# Side-chain replacements in a nanobody directed against FliW

The target was FliW, a bacterial flagellar assembly factor. The site addressed by the binder, a nanobody (VHH), combined helical, strand and loop residues, with aromatic and aliphatic side chains lying among many acidic ones.

Target sequence: MSDEATTIEDKTIRFPGGIPGFPQLERFVLVEVAPDSPFHELRSLDDPDVAMLVTVPWLFFPDYAPEIPEEDRVELGIERPEDATVFTTVSFDPDDENALILNLLGPFVVNVAERVGRQLVLADSDYPARARVELAAT

Starting nanobody sequence: QVQLQESGGGLVQPGGSLRLSCAASGSDVAYSGVGWYRQAPGKQREPVAISPINLDIYYAEPVKGRFTISRDNAQNKVYLQMNSLKPEDTAVYYCWLFDYVKNKPSWGQGTQVTVSS

The predicted pose of the binder on its target:
Amino acid sequence: MSDEATTIEDKTIRFPGGIPGFPQLERFVLVEVAPDSPFHELRSLDDPDVAMLVTVPWLFFPDYAPEIPEEDRVELGIERPEDATVFTTVSFDPDDENALILNLLGPFVVNVAERVGRQLVLADSDYPARARVELAAT
Amino acid sequence: QVQLQESGGGLVQPGGSLRLSCAASGSDVAYSGVGWYRQAPGKQREPVAISPINLDIYYAEPVKGRFTISRDNAQNKVYLQMNSLKPEDTAVYYCWLFDYVKNKPSWGQGTQVTVSS
């Protein structure tokens, strides 16, 4: 039997203490929405009804520079830049299907090697929780 | 302190190829997110190819299969190979870098690509 198969354990990202609004949900997986899509789904393994759409915020906000507090970096074991990745939730504007809403106030930060993450709240920043961007003309 | 310098733009016929180069100083390409954006006259700047650290490379739908982003960490450079060029690819192309150590984005000055018969 081959040991090369990908398992759910290999894809699981743990969020100790949950995420804001869902303190009981600590295990998530990141699932492609479609091949080569900029969007992924962050899906709870603890509650099948909880999933959220996420993206790389620099696609839409290239000047985004969230400061990760030192306490969070230490707790997540982030010692070097390559230890972490960042993504935010994204949704479609319910009044305009040509617009996206990103939560730039509450980015997810994940230590890739340890598969552990946290959703931050950048309370001292000016970043909006509902940053709107219109998709390209046409 | 961080400086990005693009080169390799120019005039090319439809169906032709160009290779853009971006030389970085003051930041390590190996520890940065890198990418290319473009801006056509009268349009907003849009992403073309983004290579974040630890995530898959994203290509904009109009360029998928034709453009390839790559890095040379030893020379601290980023490249964009552009094949099967179309008039719609005419734009100023900007190198983009996010330095994860400094938590800082940086932009190049831009290089013009014109695809015309």
């Amino acid at each position: 039997m081959s040991d090369e198969a990908t398992t759910i354990e290999d894809k699981t990202i743990r969020f100790p203490g949950g995420i804001p609004g869902f303190p009981q949900l600590e295990r998530f997986v990141l699932v492609e929405v479609a091949p080569d899509s900029p969007f992924h789904e962050l899906r709870s393994l603890d509650d099948p009804d909880v999933a959220m759409l996420v993206t790389v915020p620099w696609l839409f906000f290239p000047d985004y520079a969230p400061e990760i507090p030192e306490e969070d970096r230490v707790e997540l074991g982030i010692e070097r830049p390559e230890d972490a990745t960042v993504f935010t939730t994204v949704s479609f504007d319910p009044d305009d299907e040509n617009a996206l809403i990103l939560n730039l106030l509450g980015p997810f930060v994940v230590n890739v090697a340890e598969r552990v993450g946290r959703q931050l709240v950048l309370a001292d920043s000016d970043y909006p929780a509902r940053a709107r961007v219109e998709l390209a003309a046409t | 302190q961080v400086q990005l310098q693009e080169s390799g733009g120019g005039l090319v016929q439809p169906g032709g190829s160009l290779r853009l180069s971006c030389a970085a100083s003051g930041s390590d390409v190996a520890y940065s997110g890198v990418g290319w954006y473009r801006q056509a006259p009268g349009k907003q700047r849009e992403p073309v190819a983004i290579s974040p650290i630890n995530l898959d490379i994203y290509y904009a739908e109009p360029v998928k299969g034709r453009f390839t982003i790559s890095r040379d960490n030893a020379q601290n450079k980023v490249y964009l190979q552009m094949n099967s060029l179309k008039p719609e690819d005419t734009a100023v192309y900007y190198c983009w870098l996010f330095d994860y150590v400094k938590n800082k984005p940086s932009w190049g000055q831009g290089t013009q690509v014109t695809v015309s018969s």

No binding measurements entered this work; every structure and effect was predicted. Residues are numbered sequentially along each chain, not by an antibody scheme. Each step made one replacement in the running best, initially the starting nanobody, and was compared with it.

## Step 1: Y58V

Binder Tyr58, in CDR2, lay against target Pro38 and Leu59. Modeling suggested that, upon Y58V, the binder lost affinity for the target. The variant could not be placed reliably, but valine probably lacked the reach of the aromatic ring. Tyrosine was kept.

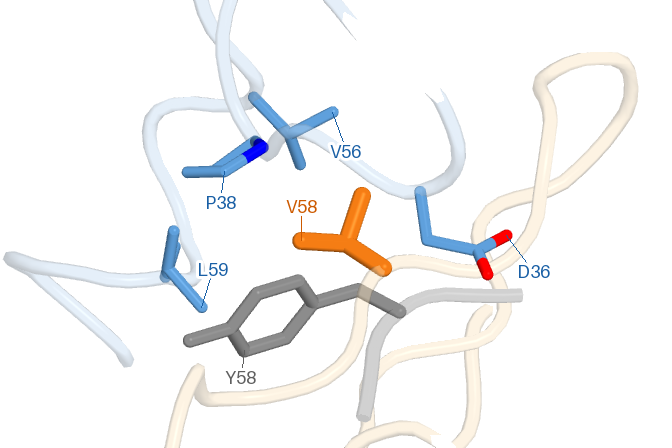
Y58V near target Pro38 and Leu59, with the old side chain in gray, the new one in orange and target residues in blue. Only one of the repeated predictions is pictured each time, with dashes for its possible hydrogen bonds; the text counts only contacts that most of the models share.

## Step 2: F98L

In CDR3, binder Phe98 touched target Trp58 and Ala65. The predicted effect of F98L was to weaken the interaction, and it was discarded. No dependable binding geometry emerged. Leucine preserves hydrophobicity, so the flat ring itself may have mattered beside the target's tryptophan.

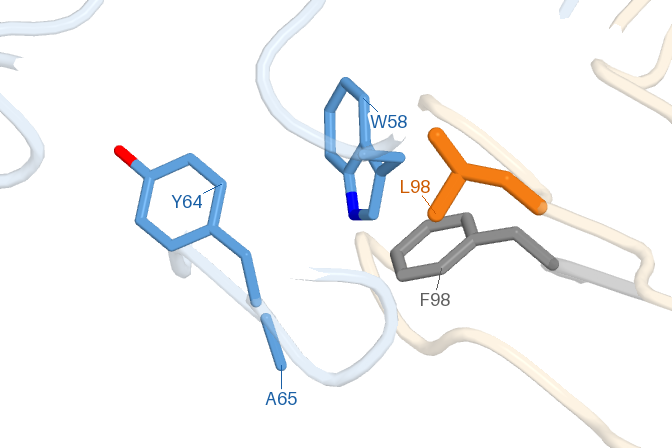
F98L beside target Trp58, Tyr64 and Ala65.

## Step 3: Y58D

Y58D put aspartate in place of the binder tyrosine that met target Pro38 and Leu59. Were it made, recognition was expected to deteriorate sharply, so tyrosine stayed. The new contacts were uncertain, although a short carboxylate would plausibly suit neither these nonpolar residues nor the target's nearby Asp36.

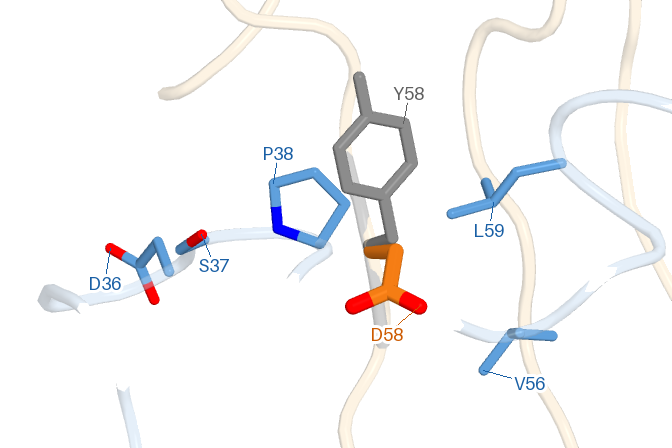
Y58D laid onto the earlier design's pose, near target Asp36, Pro38 and Leu59.

## Step 4: I50M

Binder Ile50, in CDR2, contacted target Leu59. Modeling suggested that, upon I50M, the binder gained affinity, and this variant became the running best. Met50 kept the contact with Leu59 and also reached target Trp58. Its longer, flexible chain probably allowed this, and methionine's polarizable sulfur generally sits well against aromatic rings.

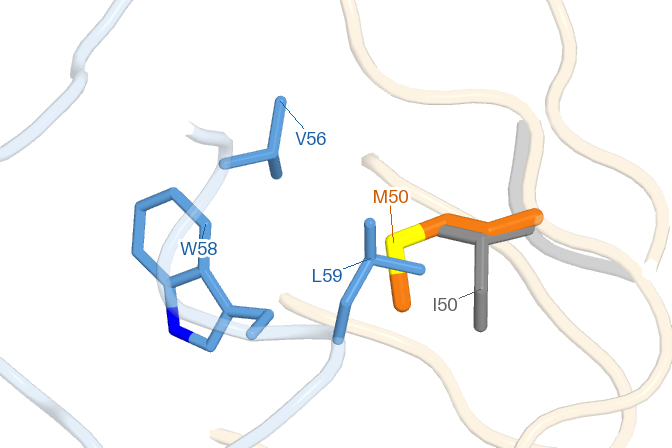
I50M beside target Val56, Trp58 and Leu59.

## Step 5: P52L

Binder Pro52, also in CDR2, rested against target Val56. The computed consequence of P52L was a much stronger interaction, and it was carried forward with I50M.

Leu52 touched both Val56 and Trp58 of the target, probably covering this hydrophobic patch more fully. Elsewhere, binder Leu55 gained contact with target Thr85, binder Tyr100 exchanged target Trp58 for Glu82, and binder Tyr31 and Val101 left target Pro81. Some of the benefit may therefore have come from a wider adjustment of the loops.

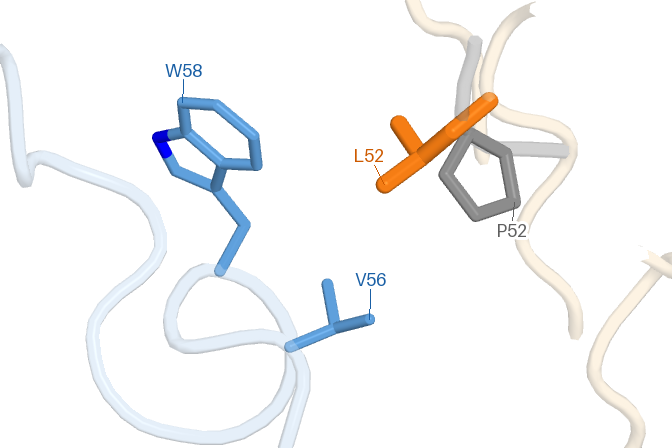
P52L beside target Val56 and Trp58.

## Step 6: Y58Q

Y58Q substituted a neutral amide for the binder ring that spanned target Pro38 and Leu59. Recognition was predicted to deteriorate greatly, and the replacement was dropped. Gln58 retained Pro38 but not Leu59, while binder Val101 regained target Pro81 and binder Tyr100 lost target Glu82. Together with valine and aspartate, this suggested a need for a broad side chain able to cover both partners.

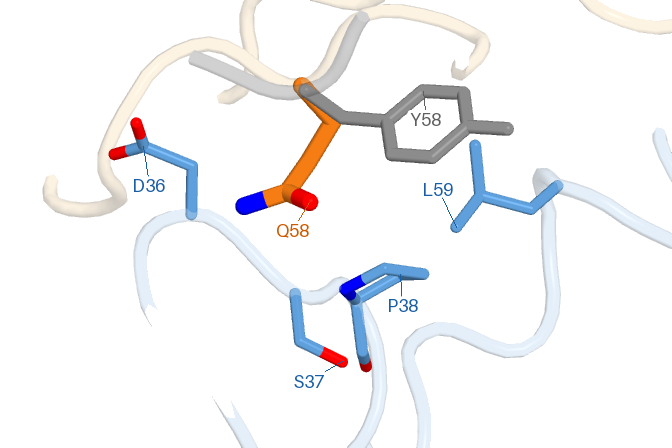
Y58Q near target Asp36, Ser37, Pro38 and Leu59.

## Step 7: P105R

Binder Pro105, in CDR3, sat against target Asp63. Modeling suggested that, upon P105R, the binder lost much of its affinity, so proline remained. Arginine might in principle pair with aspartate, but no reliable arrangement was found. Proline's compactness or backbone constraint may have mattered more than complementary charge.

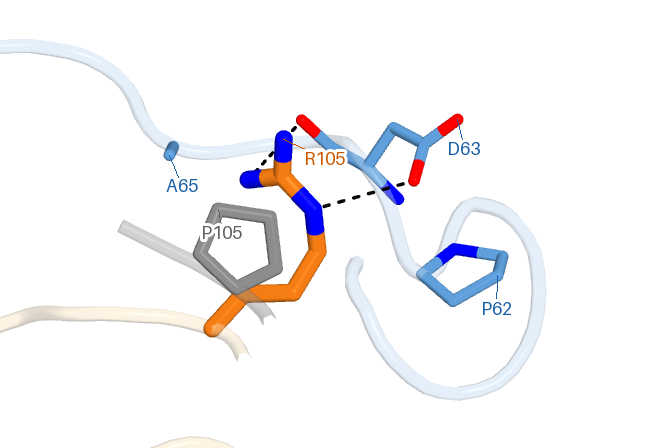
P105R near target Pro62, Asp63 and Ala65.

## Step 8: Y31E

In CDR1, binder Tyr31 touched target Glu82. In the predictions, Y31E left the interaction essentially alone, and the running best was unchanged. Glu31 lay close to the like charge of Glu82, so the contacts did not explain this tolerance; screening by solvent was one possibility.

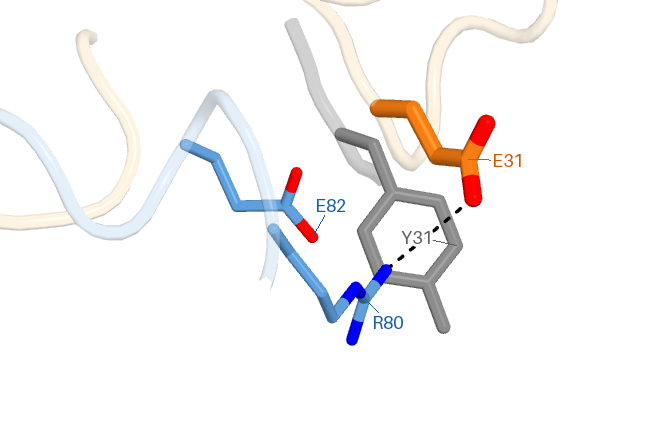
Y31E near target Arg80 and Glu82.

## Step 9: W96M

Binder Trp96, in CDR3, contacted target Trp58 and Pro62 and hydrogen-bonded to the Pro62 backbone. With W96M, recognition was expected to deteriorate severely, and tryptophan was retained. The variant's placement was uncertain. Methionine offers neither a broad ring nor a side-chain hydrogen-bond donor, and either loss could have contributed.

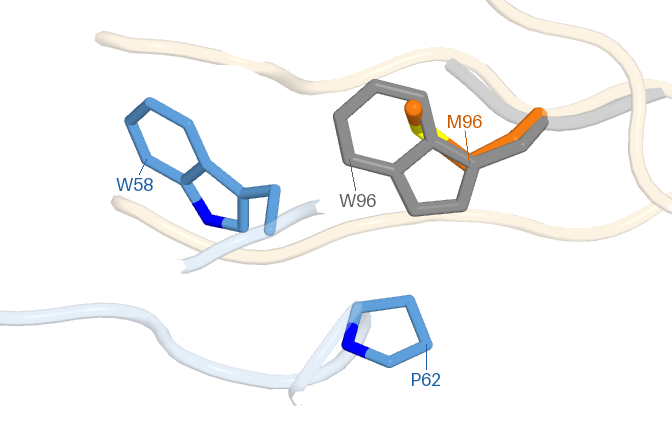
W96M superimposed on the earlier design's pose, beside target Trp58 and Pro62.

## Step 10: F98M

F98M replaced the binder ring adjoining target Trp58 and Ala65 with a flexible chain. Modeling indicated a loss of affinity, and it was not adopted. Met98 held Trp58 but not Ala65. Binder Trp96 lost its packing against target Pro62, binder Tyr100 traded target Glu82 for Ala84, and binder Val101 reached target Pro81. Phenylalanine thus seemed to support its neighbors as well as making its own contacts.

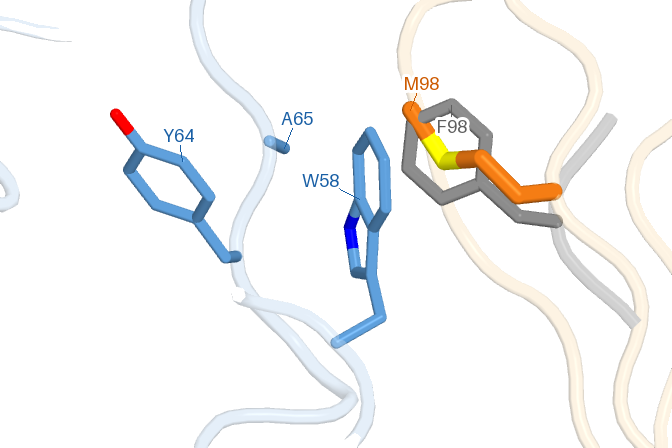
F98M beside target Trp58, Tyr64 and Ala65.

## Step 11: F98R

F98R introduced a positive charge where binder Phe98 met target Trp58 and Ala65. Its predicted effect was to weaken the interaction greatly, and it was set aside. Arg98 touched only Trp58, and binder Trp96 and Tyr100 lost their packing against target Pro62 and Glu82, respectively. As methionine had lost the same contacts, the larger penalty may have reflected partial burial of a charge.

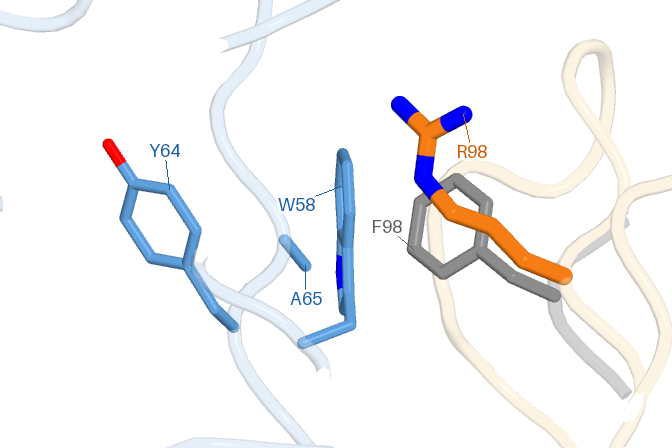
F98R beside target Trp58, Tyr64 and Ala65.

## Step 12: M50R

Binder Met50 lay against target Trp58 and Leu59. Were M50R made, recognition was expected to deteriorate markedly, so methionine stayed. No trustworthy complex was obtained. Arginine is also long and flexible, which suggested that reach helped here only when the side chain was nonpolar.

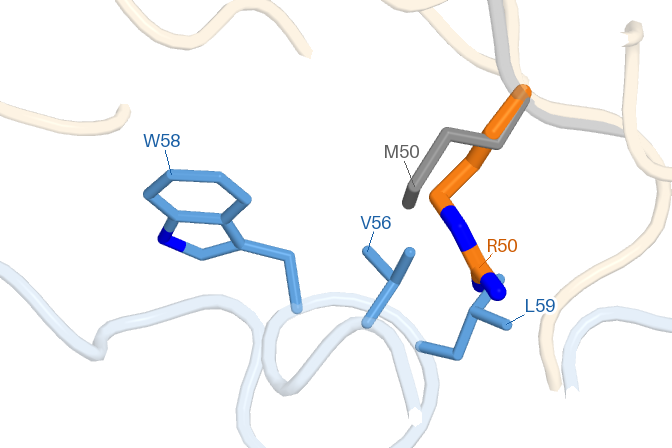
M50R laid onto the earlier design's pose, near target Val56, Trp58 and Leu59.

## Step 13: P105E

P105E placed an acid where binder Pro105 touched target Asp63. Modeling suggested a large loss of affinity, and proline was again kept. The binding geometry remained unresolved. Repulsion from Asp63 was possible, but the poor results with both charges pointed more toward the loss of proline's shape or rigidity.

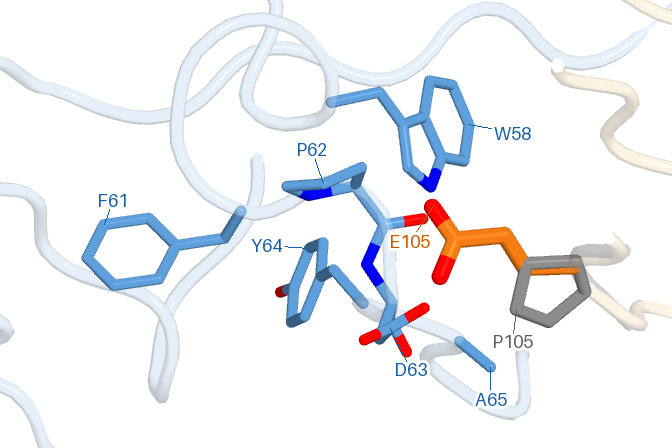
P105E superimposed on the earlier design's pose, near target Pro62, Asp63 and Tyr64.

## Step 14: I53P

Binder Ile53, in CDR2, contacted target Glu82. The computed effect of I53P was to strengthen the interaction, and it joined I50M and P52L in the running best. Pro53 touched the same residue, so the contacts offered no explanation. Proline may have restrained the loop in a conformation suited to the site.

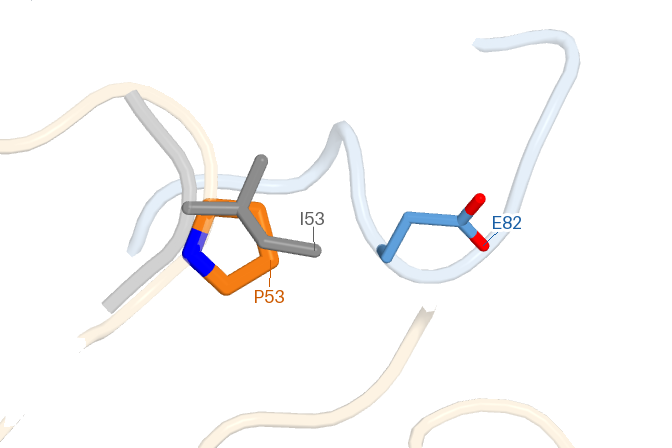
I53P beside target Glu82.

## Step 15: P53T

P53T exchanged the binder's new proline, next to target Glu82, for threonine. Recognition was predicted to deteriorate, and Pro53 was retained. Thr53 still met Glu82. Isoleucine and threonine both made this contact yet fell short of proline, which was consistent with a backbone effect.

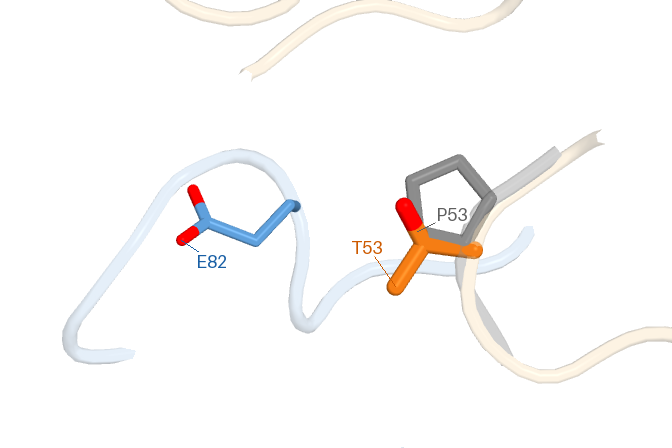
P53T beside target Glu82.

## Step 16: L52I

In the running best, binder Leu52 now rested on target Trp58 alone. Modeling suggested that, upon L52I, affinity fell steeply, so leucine remained. Ile52 only grazed target Val56 and Trp58, while binder Tyr100 exchanged target Glu82 for Trp58. The two side chains are isomers, so branching nearer the backbone probably left too little bulk where the target could meet it.

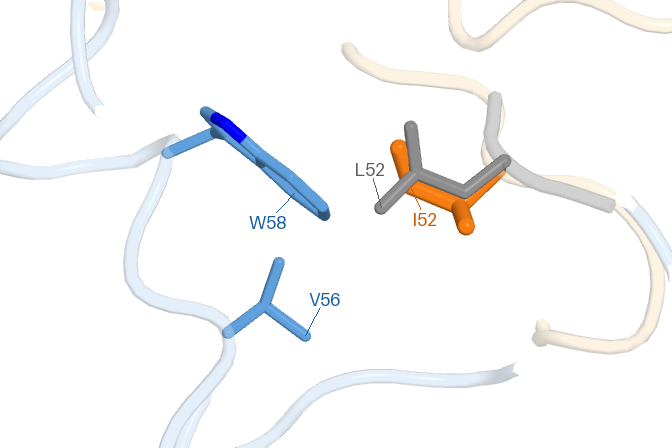
L52I beside target Val56 and Trp58.

## Step 17: N54A

At this stage binder Asn54, in CDR2, hydrogen-bonded to target Asp83 and touched target Val112. With N54A, recognition was expected to deteriorate sharply, and asparagine was kept.

Ala54 preserved the Val112 contact but not the hydrogen bond. Binder Leu55 lost target Phe87, binder Asn103 lost its bond to target Glu67, and binder Tyr100 traded target Glu82 for Trp58. Binder Leu52 and Val101 regained target Val56 and Pro81, respectively. The amide plausibly anchored CDR2 and so helped to position the wider interface.

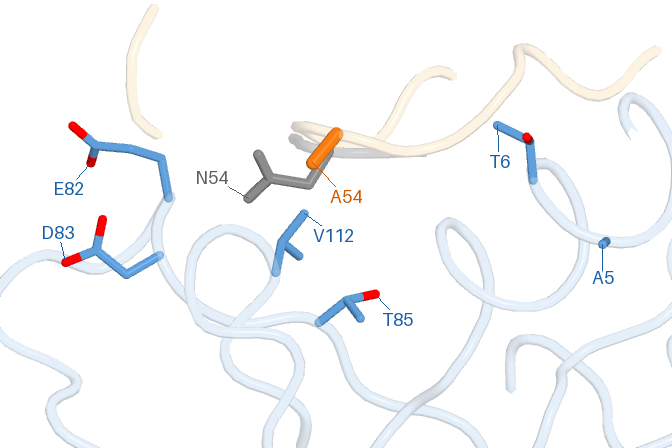
N54A near target Glu82, Asp83, Thr85 and Val112.

## Step 18: L55M

Binder Leu55, in CDR2, contacted the target's strand residues Thr85 and Phe87. In the predictions, L55M left the interaction about as it was, and it was not carried forward. Met55 kept both partners and added target Val56. Either hydrophobic chain apparently sufficed, with the extra contact bringing no evident benefit.

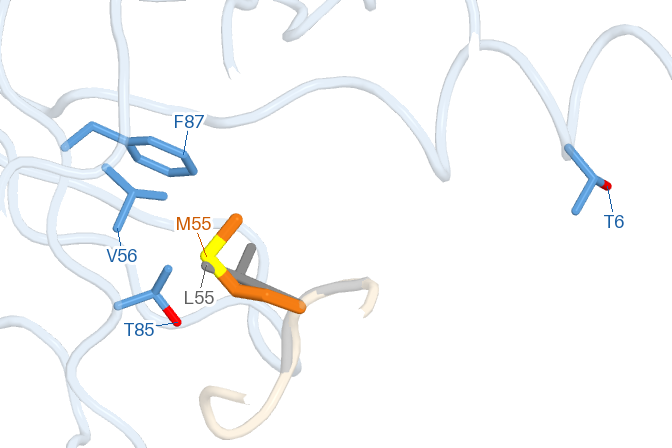
L55M near target Thr6, Val56, Thr85 and Phe87.

## The final design: I50M, P52L and I53P

The best design overall carried I50M, P52L and I53P, all in CDR2, and was predicted to bind far better than the starting nanobody. Its interface was modeled with confidence.

Final nanobody sequence: QVQLQESGGGLVQPGGSLRLSCAASGSDVAYSGVGWYRQAPGKQREPVAMSLPNLDIYYAEPVKGRFTISRDNAQNKVYLQMNSLKPEDTAVYYCWLFDYVKNKPSWGQGTQVTVSS

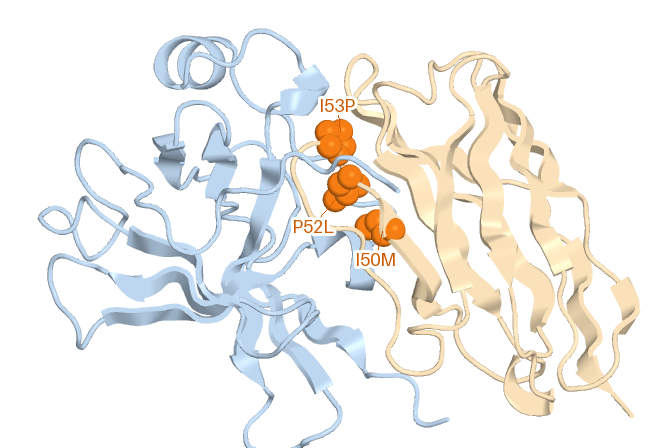
The final complex, with FliW in pale blue, the nanobody in pale orange and the side chains introduced by I50M, P52L and I53P as orange spheres.

## What the predictions favored against FliW

The predictions favored close nonpolar coverage of target Trp58, Leu59 and their surroundings. On the binder, this meant methionine at 50, leucine rather than isoleucine or proline at 52, and the aromatic rings of Tyr58, Trp96 and Phe98. Proline was preferred at binder positions 53 and 105, probably for loop shape, and a hydrogen-bonding asparagine at 54. Binder Tyr37, Lys64, Asn103 and Trp107 supplied further modeled hydrogen bonds but were never varied, while positions 31 and 55 each tolerated the one replacement tried.

The predictions disfavored removing the rings at binder positions 58, 96 and 98 or the amide at 54, as well as every charge tried at 50, 58, 98 and 105. Despite the site's many acidic residues, arginine fared poorly wherever it was introduced, and well-fitted hydrophobic side chains were preferred at those positions.